Side chains at the interface of a nanobody and an anti-sigma factor antagonist

The target was an anti-sigma factor antagonist from Streptosporangiales, or possibly one domain of it: MKLRLARRSLSGAVVVAVEGELDLFTAPFLRDEVRDAIKQDGAVLVLDLTSLSFMDSSGLSVLIEAWRLATSEGGGVTLAAPQAPVARILRTTGLDRRIKVYPDVDTAILGHPE

The starting binder was a nanobody: EVQLVESGGGVVQPGRSLRLSCAASGFTISSYYMHWVRQAPGKGLEWIGNIKPFGVEFYNPSLKSLVTISRDDSTNTLYLQMNSLRAEDTAIYYCARSSGPGYLDLGFAYWGKGTLVTVSS

Modelled complex:
């Protein structure tokens, strides 16, 4: 299993860095981490995808769930720096229309309303 | 030096309970994601669950009703309580530490030699 997650607070947002692969086996770990982060640290969430090398439908489901939860708590989700394979999946599924994608963490933080 | 030493394994009858211990040295267990994993004969590693630095646990859904992870920060010891043991729970059980404090890491940079649990009539 290849997944590493790191959580930090920056400029009023919760940043979760995702490294490795999101598939059926690893996606539940991100789901759990995001739920904890939103409930405990805040609903303005940035997922740093700089080191995410692979994502399938299990990973997409977690992104959708994170967006729904964060929105229901008064915040939202933005995505930072996906690699080309992941960026392509986000584009072809249309998810990048609902969850905005930015080139780095700082711009992804600024992408949240107020 | 980081060390993890599992203990408490042995032969138990089906339906019984068993508590495994993992004594940690060289680091403070409350600062890390700590995991239990197991390997049945001829099988790959199976992740059982973890406990986060803040004490929140997360479990493999297939095992959630049968296991409880806890830790004692004063003795720097991680525990696995297993209930209603079945023959398929026969395995070597390992505790594992993430690569750094505050990281969830499924690569398991540090783990012990394991403790054998045999569930047999």

The site had two parts. The target's M1 and K2 led into a strand running from L3 to R7, and beside it a helical surface presented nonpolar P28 and F29, acidic D32, E33, D36 and D41, and polar Q40. Numbering here is sequential along each chain and follows no antibody scheme.

The binder's CDR3 lay along the strand, where its D105 formed a salt bridge with target R4. CDR2 faced the helical surface, as did Y33 of CDR1 and framework W47, which rested on target F29. All structures and outcomes were computed, and none was measured. Each round mutated the reference, meaning the best design so far, and was compared with it.

In round 1, the predicted affinity conferred by F58I and L106I trailed that of the reference by a wide margin. In CDR2, F58 had covered target P28, F29 and D32. In CDR3, L106 had nestled against target M1, L3 and F29, with a backbone hydrogen bond to L3. Isoleucine is also hydrophobic, so shape may have mattered, but the variant could not be placed reliably, and both mutations were dropped.

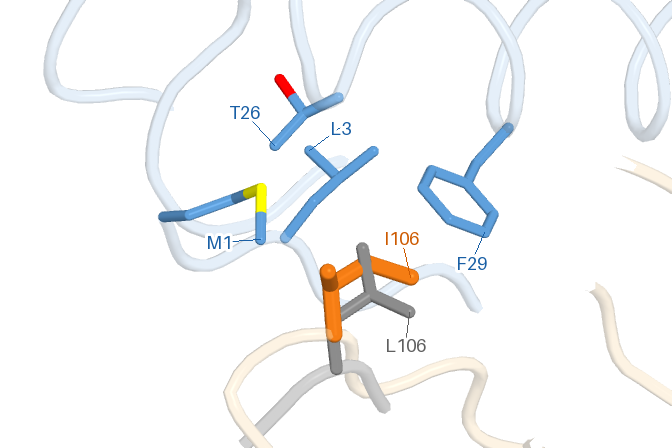
L106I is shown beside target M1, L3, T26 and F29, with the old side chain gray, the new one orange and the target's residues blue. These views use one predicted model apiece and draw its polar contacts as dashes; a bond that most other predictions lack is treated as absent in the text.

Round 2 introduced Y103D and L106F, and the result was a steep decline in predicted binding. Y103 of CDR3 had leaned on target R4. Aspartate offered a complementary charge but less surface, while phenylalanine may have crowded the space near target L3. No dependable pose emerged to separate these explanations.

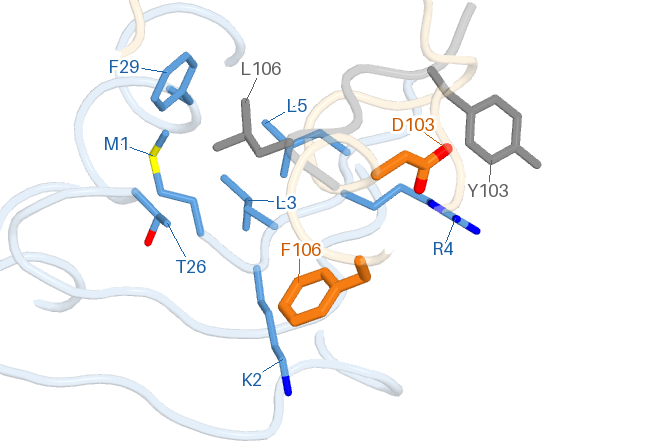
Y103D and L106F are laid onto the earlier pose near target L3, R4 and F29.

With the reference as the baseline, F58V in round 3 sharply lowered predicted affinity. This single mutation left the binding mode uncertain. Valine is short and branched, and probably could not span target P28, F29 and D32 as the flat ring had.

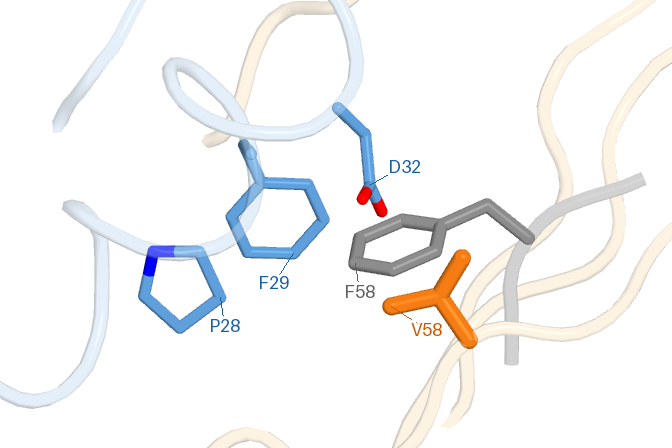
F58V is shown against target P28, F29 and D32.

In round 4, F58Y and L104Y gave a modelled affinity far below the reference's. In CDR3, L104 had touched target L5 and F29 and made a backbone hydrogen bond with L5. Both mutations brought hydroxyl groups to largely nonpolar contacts, a possible cost, although no trustworthy structure showed where they went.

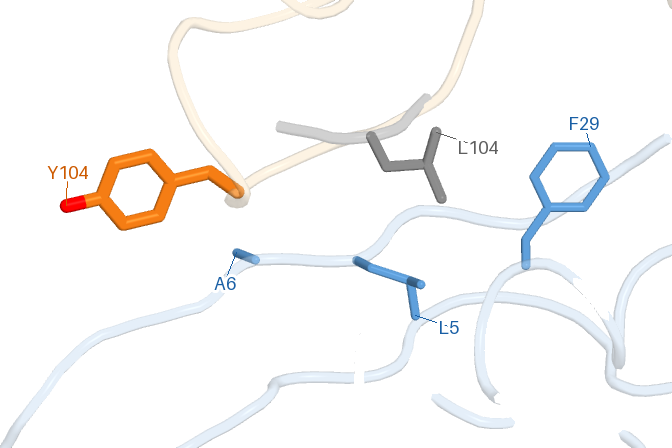
L104Y is overlaid on the earlier pose beside target L5, A6 and F29.

Round 5 brought in K52Y and L104F, and predicted binding fell steeply, with no settled pose. K52 of CDR2 had formed salt bridges with target D32 and D36, which neutral tyrosine could not replace. Extra bulk at binder position 104 may also have contributed.

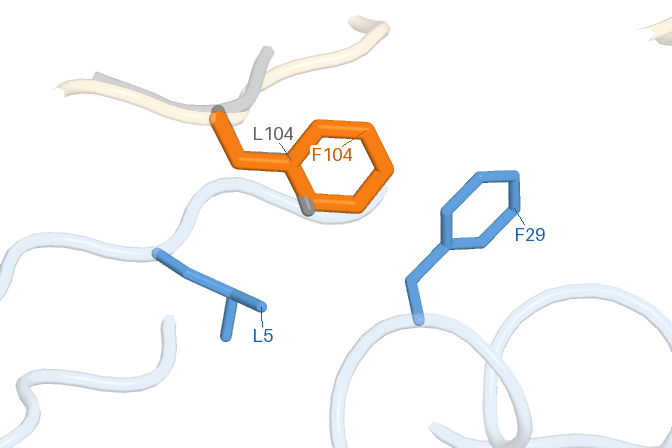
L104F appears beside target L5 and F29.

Against the same reference, S99P and L106Y in round 6 greatly lowered expected affinity. S99 of CDR3 had only grazed target R4. Proline could have bent the loop, or tyrosine could have been too large for leucine's place, but the model was too uncertain to say.

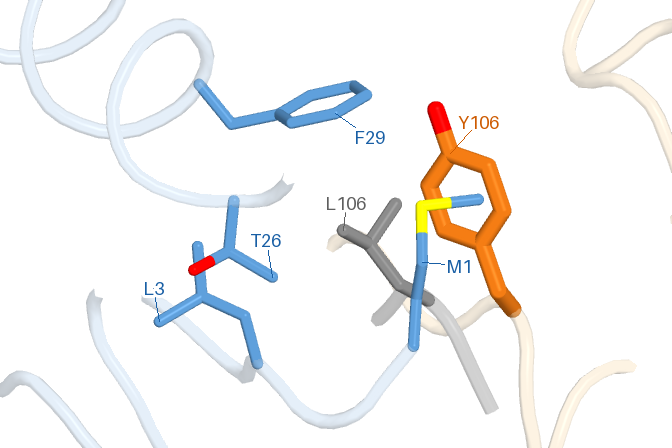
L106Y is laid onto the earlier pose among target M1, L3, T26 and F29.

In round 7, the computed affinity with Y103A and L106D fell far short of the reference's, and no reliable complex was found. Alanine removed the ring that had met target R4, and aspartate put a charge where leucine had met nonpolar side chains, presumably at a cost in lost hydration.

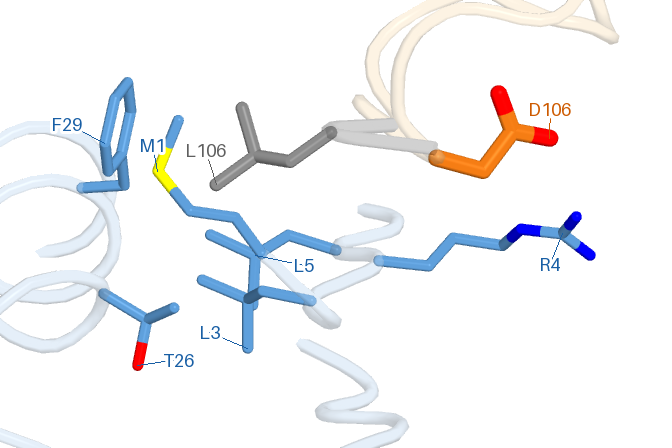
L106D is overlaid on the earlier pose near target M1, L3 and F29.

Round 8 introduced K52R and E57T in CDR2, and predicted binding declined. Binder E57 had made no lasting target contact. Arginine kept lysine's charge but may have fitted target D32 and D36 less well, a tentative reading because the pose was unresolved. The starting design remained the reference.

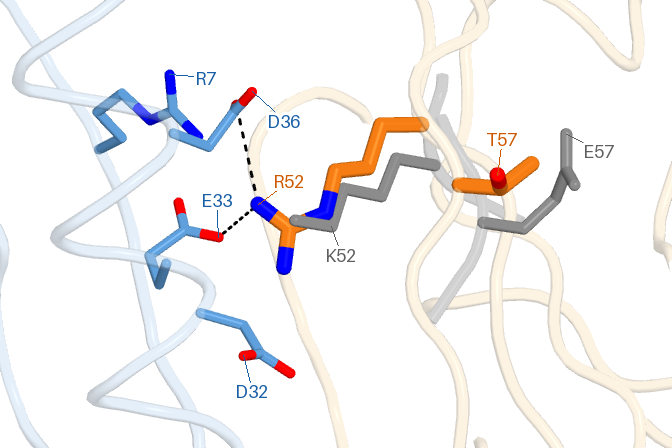
K52R and E57T are shown with target R7, D32, E33 and D36.

Relative to that baseline, F54R in round 9 raised predicted affinity. F54 of CDR2 had lacked a steady partner, whereas arginine formed salt bridges with target D36 and D41 and lay against Q40. Binder K52 lost its salt bridge to D36 but still touched it. The new pairings apparently outweighed both that loss and the nearby positive charge of target R7, and R54 was carried forward.

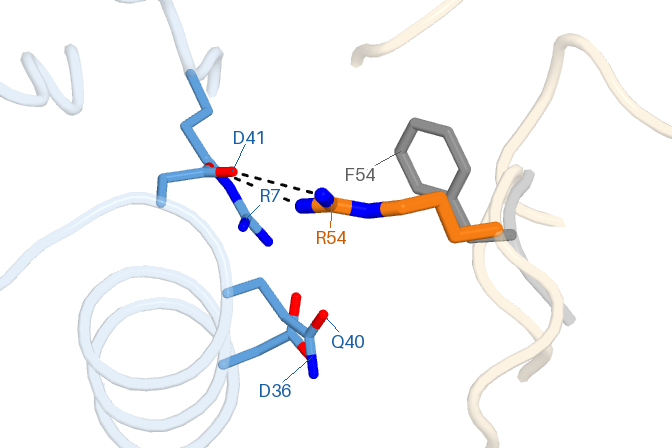
F54R is shown among target R7, D36, Q40 and D41.

In round 10, the predicted affinity conferred by E57T and G107E exceeded that of the new reference. Binder T57 still had no steady contact, and E107 in CDR3 only brushed target M1 and K2. The contacts did not clearly explain the gain. Both mutations were kept.

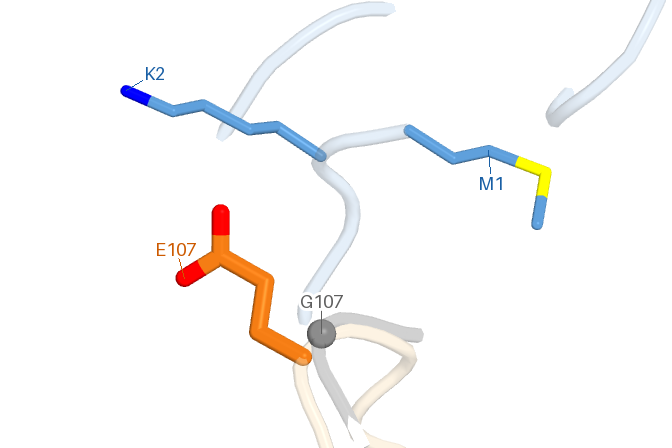
G107E appears near target M1 and K2.

Round 11 brought in Y33N and F58I, and modelled binding dropped steeply, leaving no credible pose. Binder Y33 had hydrogen-bonded to target E33, probably beyond asparagine's reach. The loss of the F58 ring, already costly in round 3, might have been enough alone.

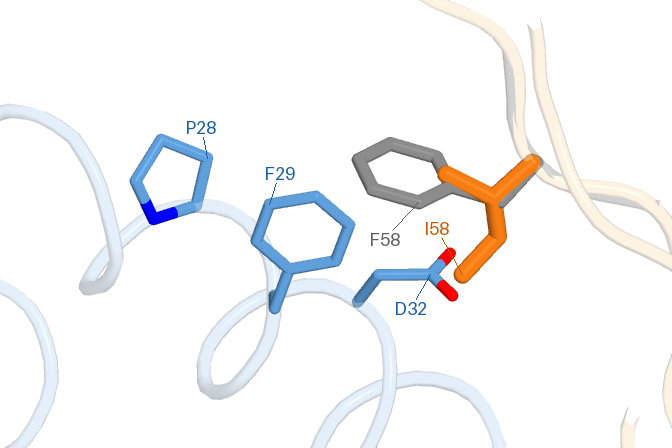
F58I is laid onto the earlier pose against target P28, F29 and D32.

Compared with the reference, Y103D and L104D in round 12 greatly lowered predicted affinity. Binder Y103 had by then been touching target R4 and A6, while L104 sat against target L5 and F29. Two short, charged side chains probably could not supply that packing, though their placement was uncertain.

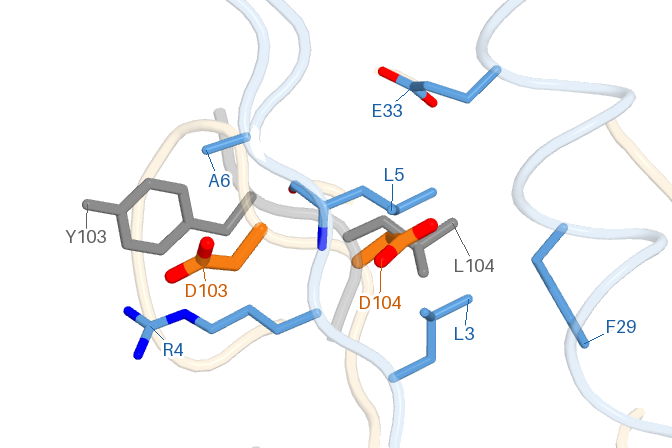
Y103D and L104D are overlaid on the earlier pose near target R4, L5, A6 and F29.

In round 13, the computed affinity with L104Y alone trailed the reference's. Tyrosine preserved leucine's contacts, reached target E33 and hydrogen-bonded to target D32, but binder L106 lost its packing against target L3. The larger residue seemed to gain contacts at its neighbour's expense, and leucine stayed.

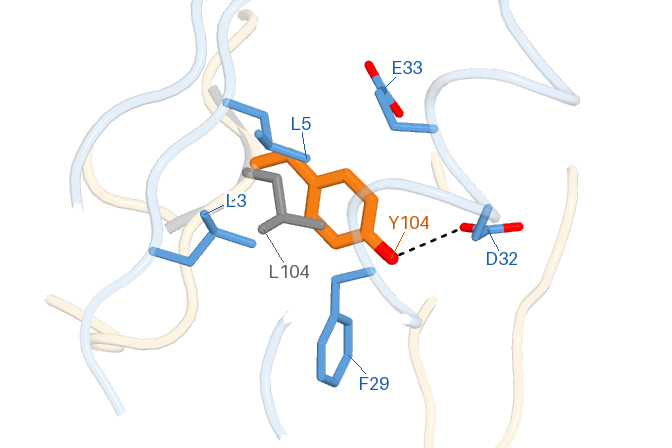
L104Y is shown with target L3, L5, F29, D32 and E33.

Round 14 introduced K52T and F58M, and a large decline in predicted binding followed, with no well-defined complex. Threonine could not keep the salt bridge to target D32, and flexible methionine may have been a poor substitute for a ring against target F29. Their separate costs were unknown.

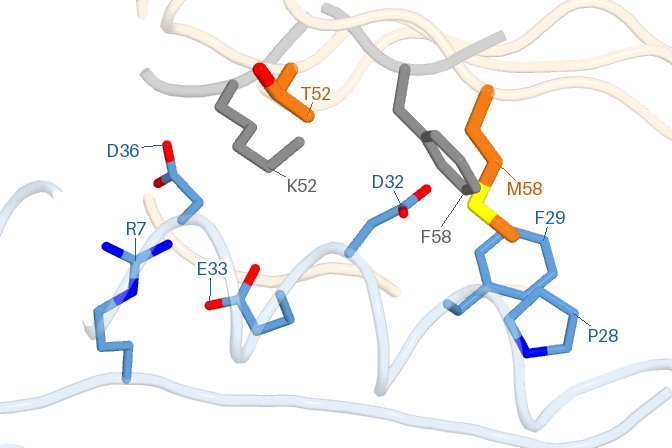
K52T and F58M appear beside target P28, F29, D32 and D36.

With the reference as the baseline, V56S and Y103T in round 15 raised expected affinity. In CDR2, V56 had scarcely reached target D36, whereas serine hydrogen-bonded to it. Binder T103 held on to target R4 but lost A6. The new bond plausibly helped, although neither mutation was tested alone, and both entered the reference.

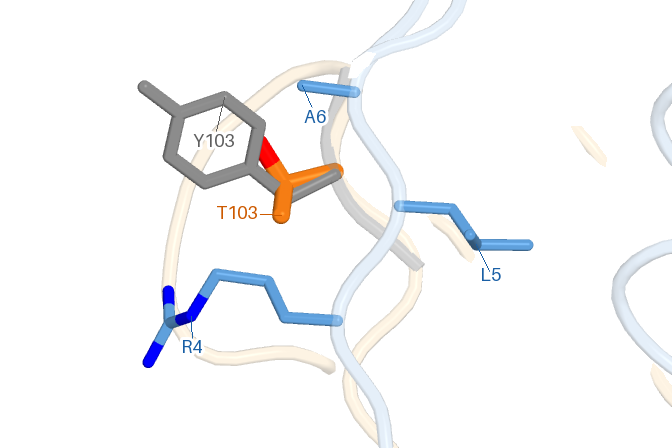
Y103T is shown along target R4, L5 and A6.

In round 16, the predicted affinity conferred by S98P and T103M far exceeded the reference's. Methionine lay against both R4 and A6 of the target, a reach suited to its long, flexible chain. CDR3 position 98 had no steady target contact before or after, though proline may have stiffened the loop. Elsewhere, binder R54 gained a hydrogen bond and renewed packing with target Q40, and binder L104 reached target L3. The gain belonged to the pair, which was carried forward.

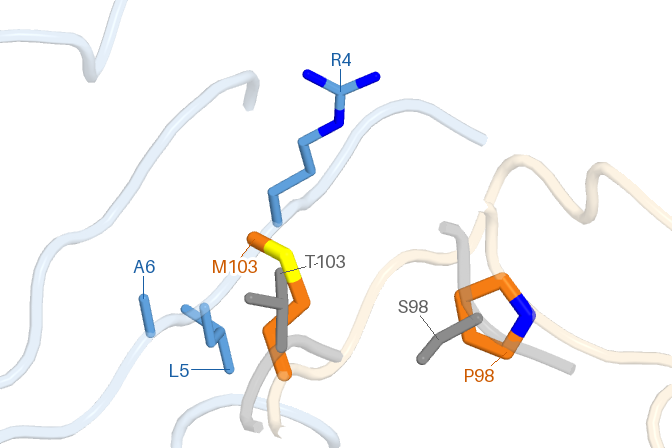
S98P and T103M are shown with target R4, L5 and A6.

Round 17 introduced R54Q, and predicted binding declined. Arginine had hydrogen-bonded to target Q40 and formed a salt bridge with D41, whereas glutamine only skimmed target R7 and Q40. Binder K52 traded packing on target D36 for a salt bridge, and binder Y33 lost packing against target E33. Removing the charge near R7 apparently did not repay these losses, so R54 stayed.

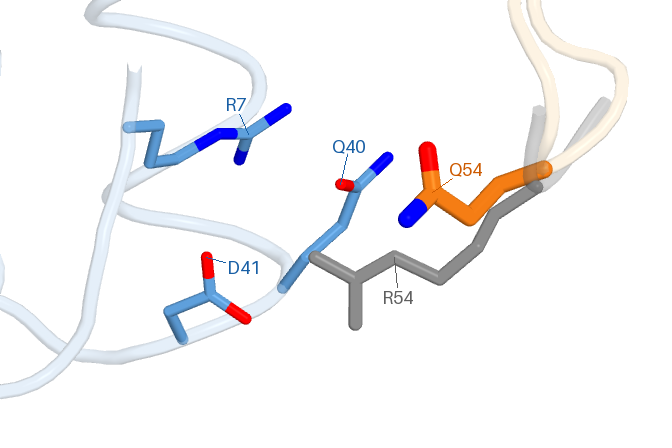
R54Q appears beside target R7, Q40 and D41.

The best design overall came from round 16 and was predicted to bind far better than the start. It carried F54R, V56S, E57T, S98P, Y103M and G107E: EVQLVESGGGVVQPGRSLRLSCAASGFTISSYYMHWVRQAPGKGLEWIGNIKPRGSTFYNPSLKSLVTISRDDSTNTLYLQMNSLRAEDTAIYYCARPSGPGMLDLEFAYWGKGTLVTVSS

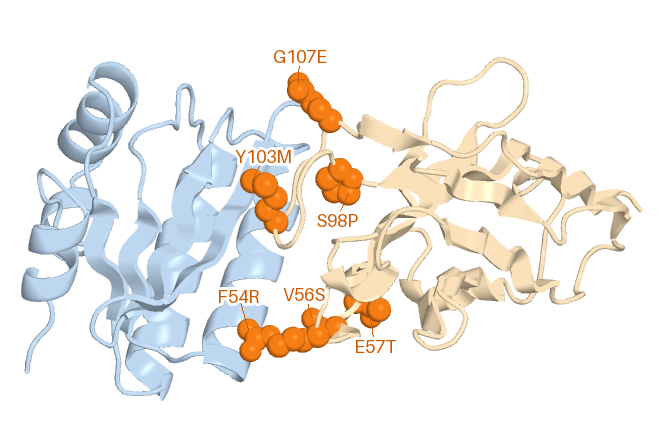
The whole final complex is shown with the target pale blue, the binder pale orange and the side chains that differ from the start as orange spheres.

Along the target's strand, the predictions favored leucines at binder positions 104 and 106, paired through the backbone with target L5 and L3 and packed against F29. Binder D105 supplied a negative charge for target R4, and a long nonpolar M103 covered R4 and A6. On the helical surface, they favored phenylalanine at binder position 58, joining W47 on target F29, and positive or hydrogen-bonding partners for the target's acids: K52 for D32, Y33 for E33, S56 for D36 and R54 for D41. Support for the binder's S56, T57, P98, M103 and E107 came only from paired mutations.

The clearest things to avoid in the binder were valine at 58, tyrosine at 104 and glutamine at 54, each predicted to weaken binding on its own. Paired mutations also argued, less directly, against replacing K52 or L106, against the other substitutes tried for F58, and against aspartate at the packing positions 103, 104 and 106.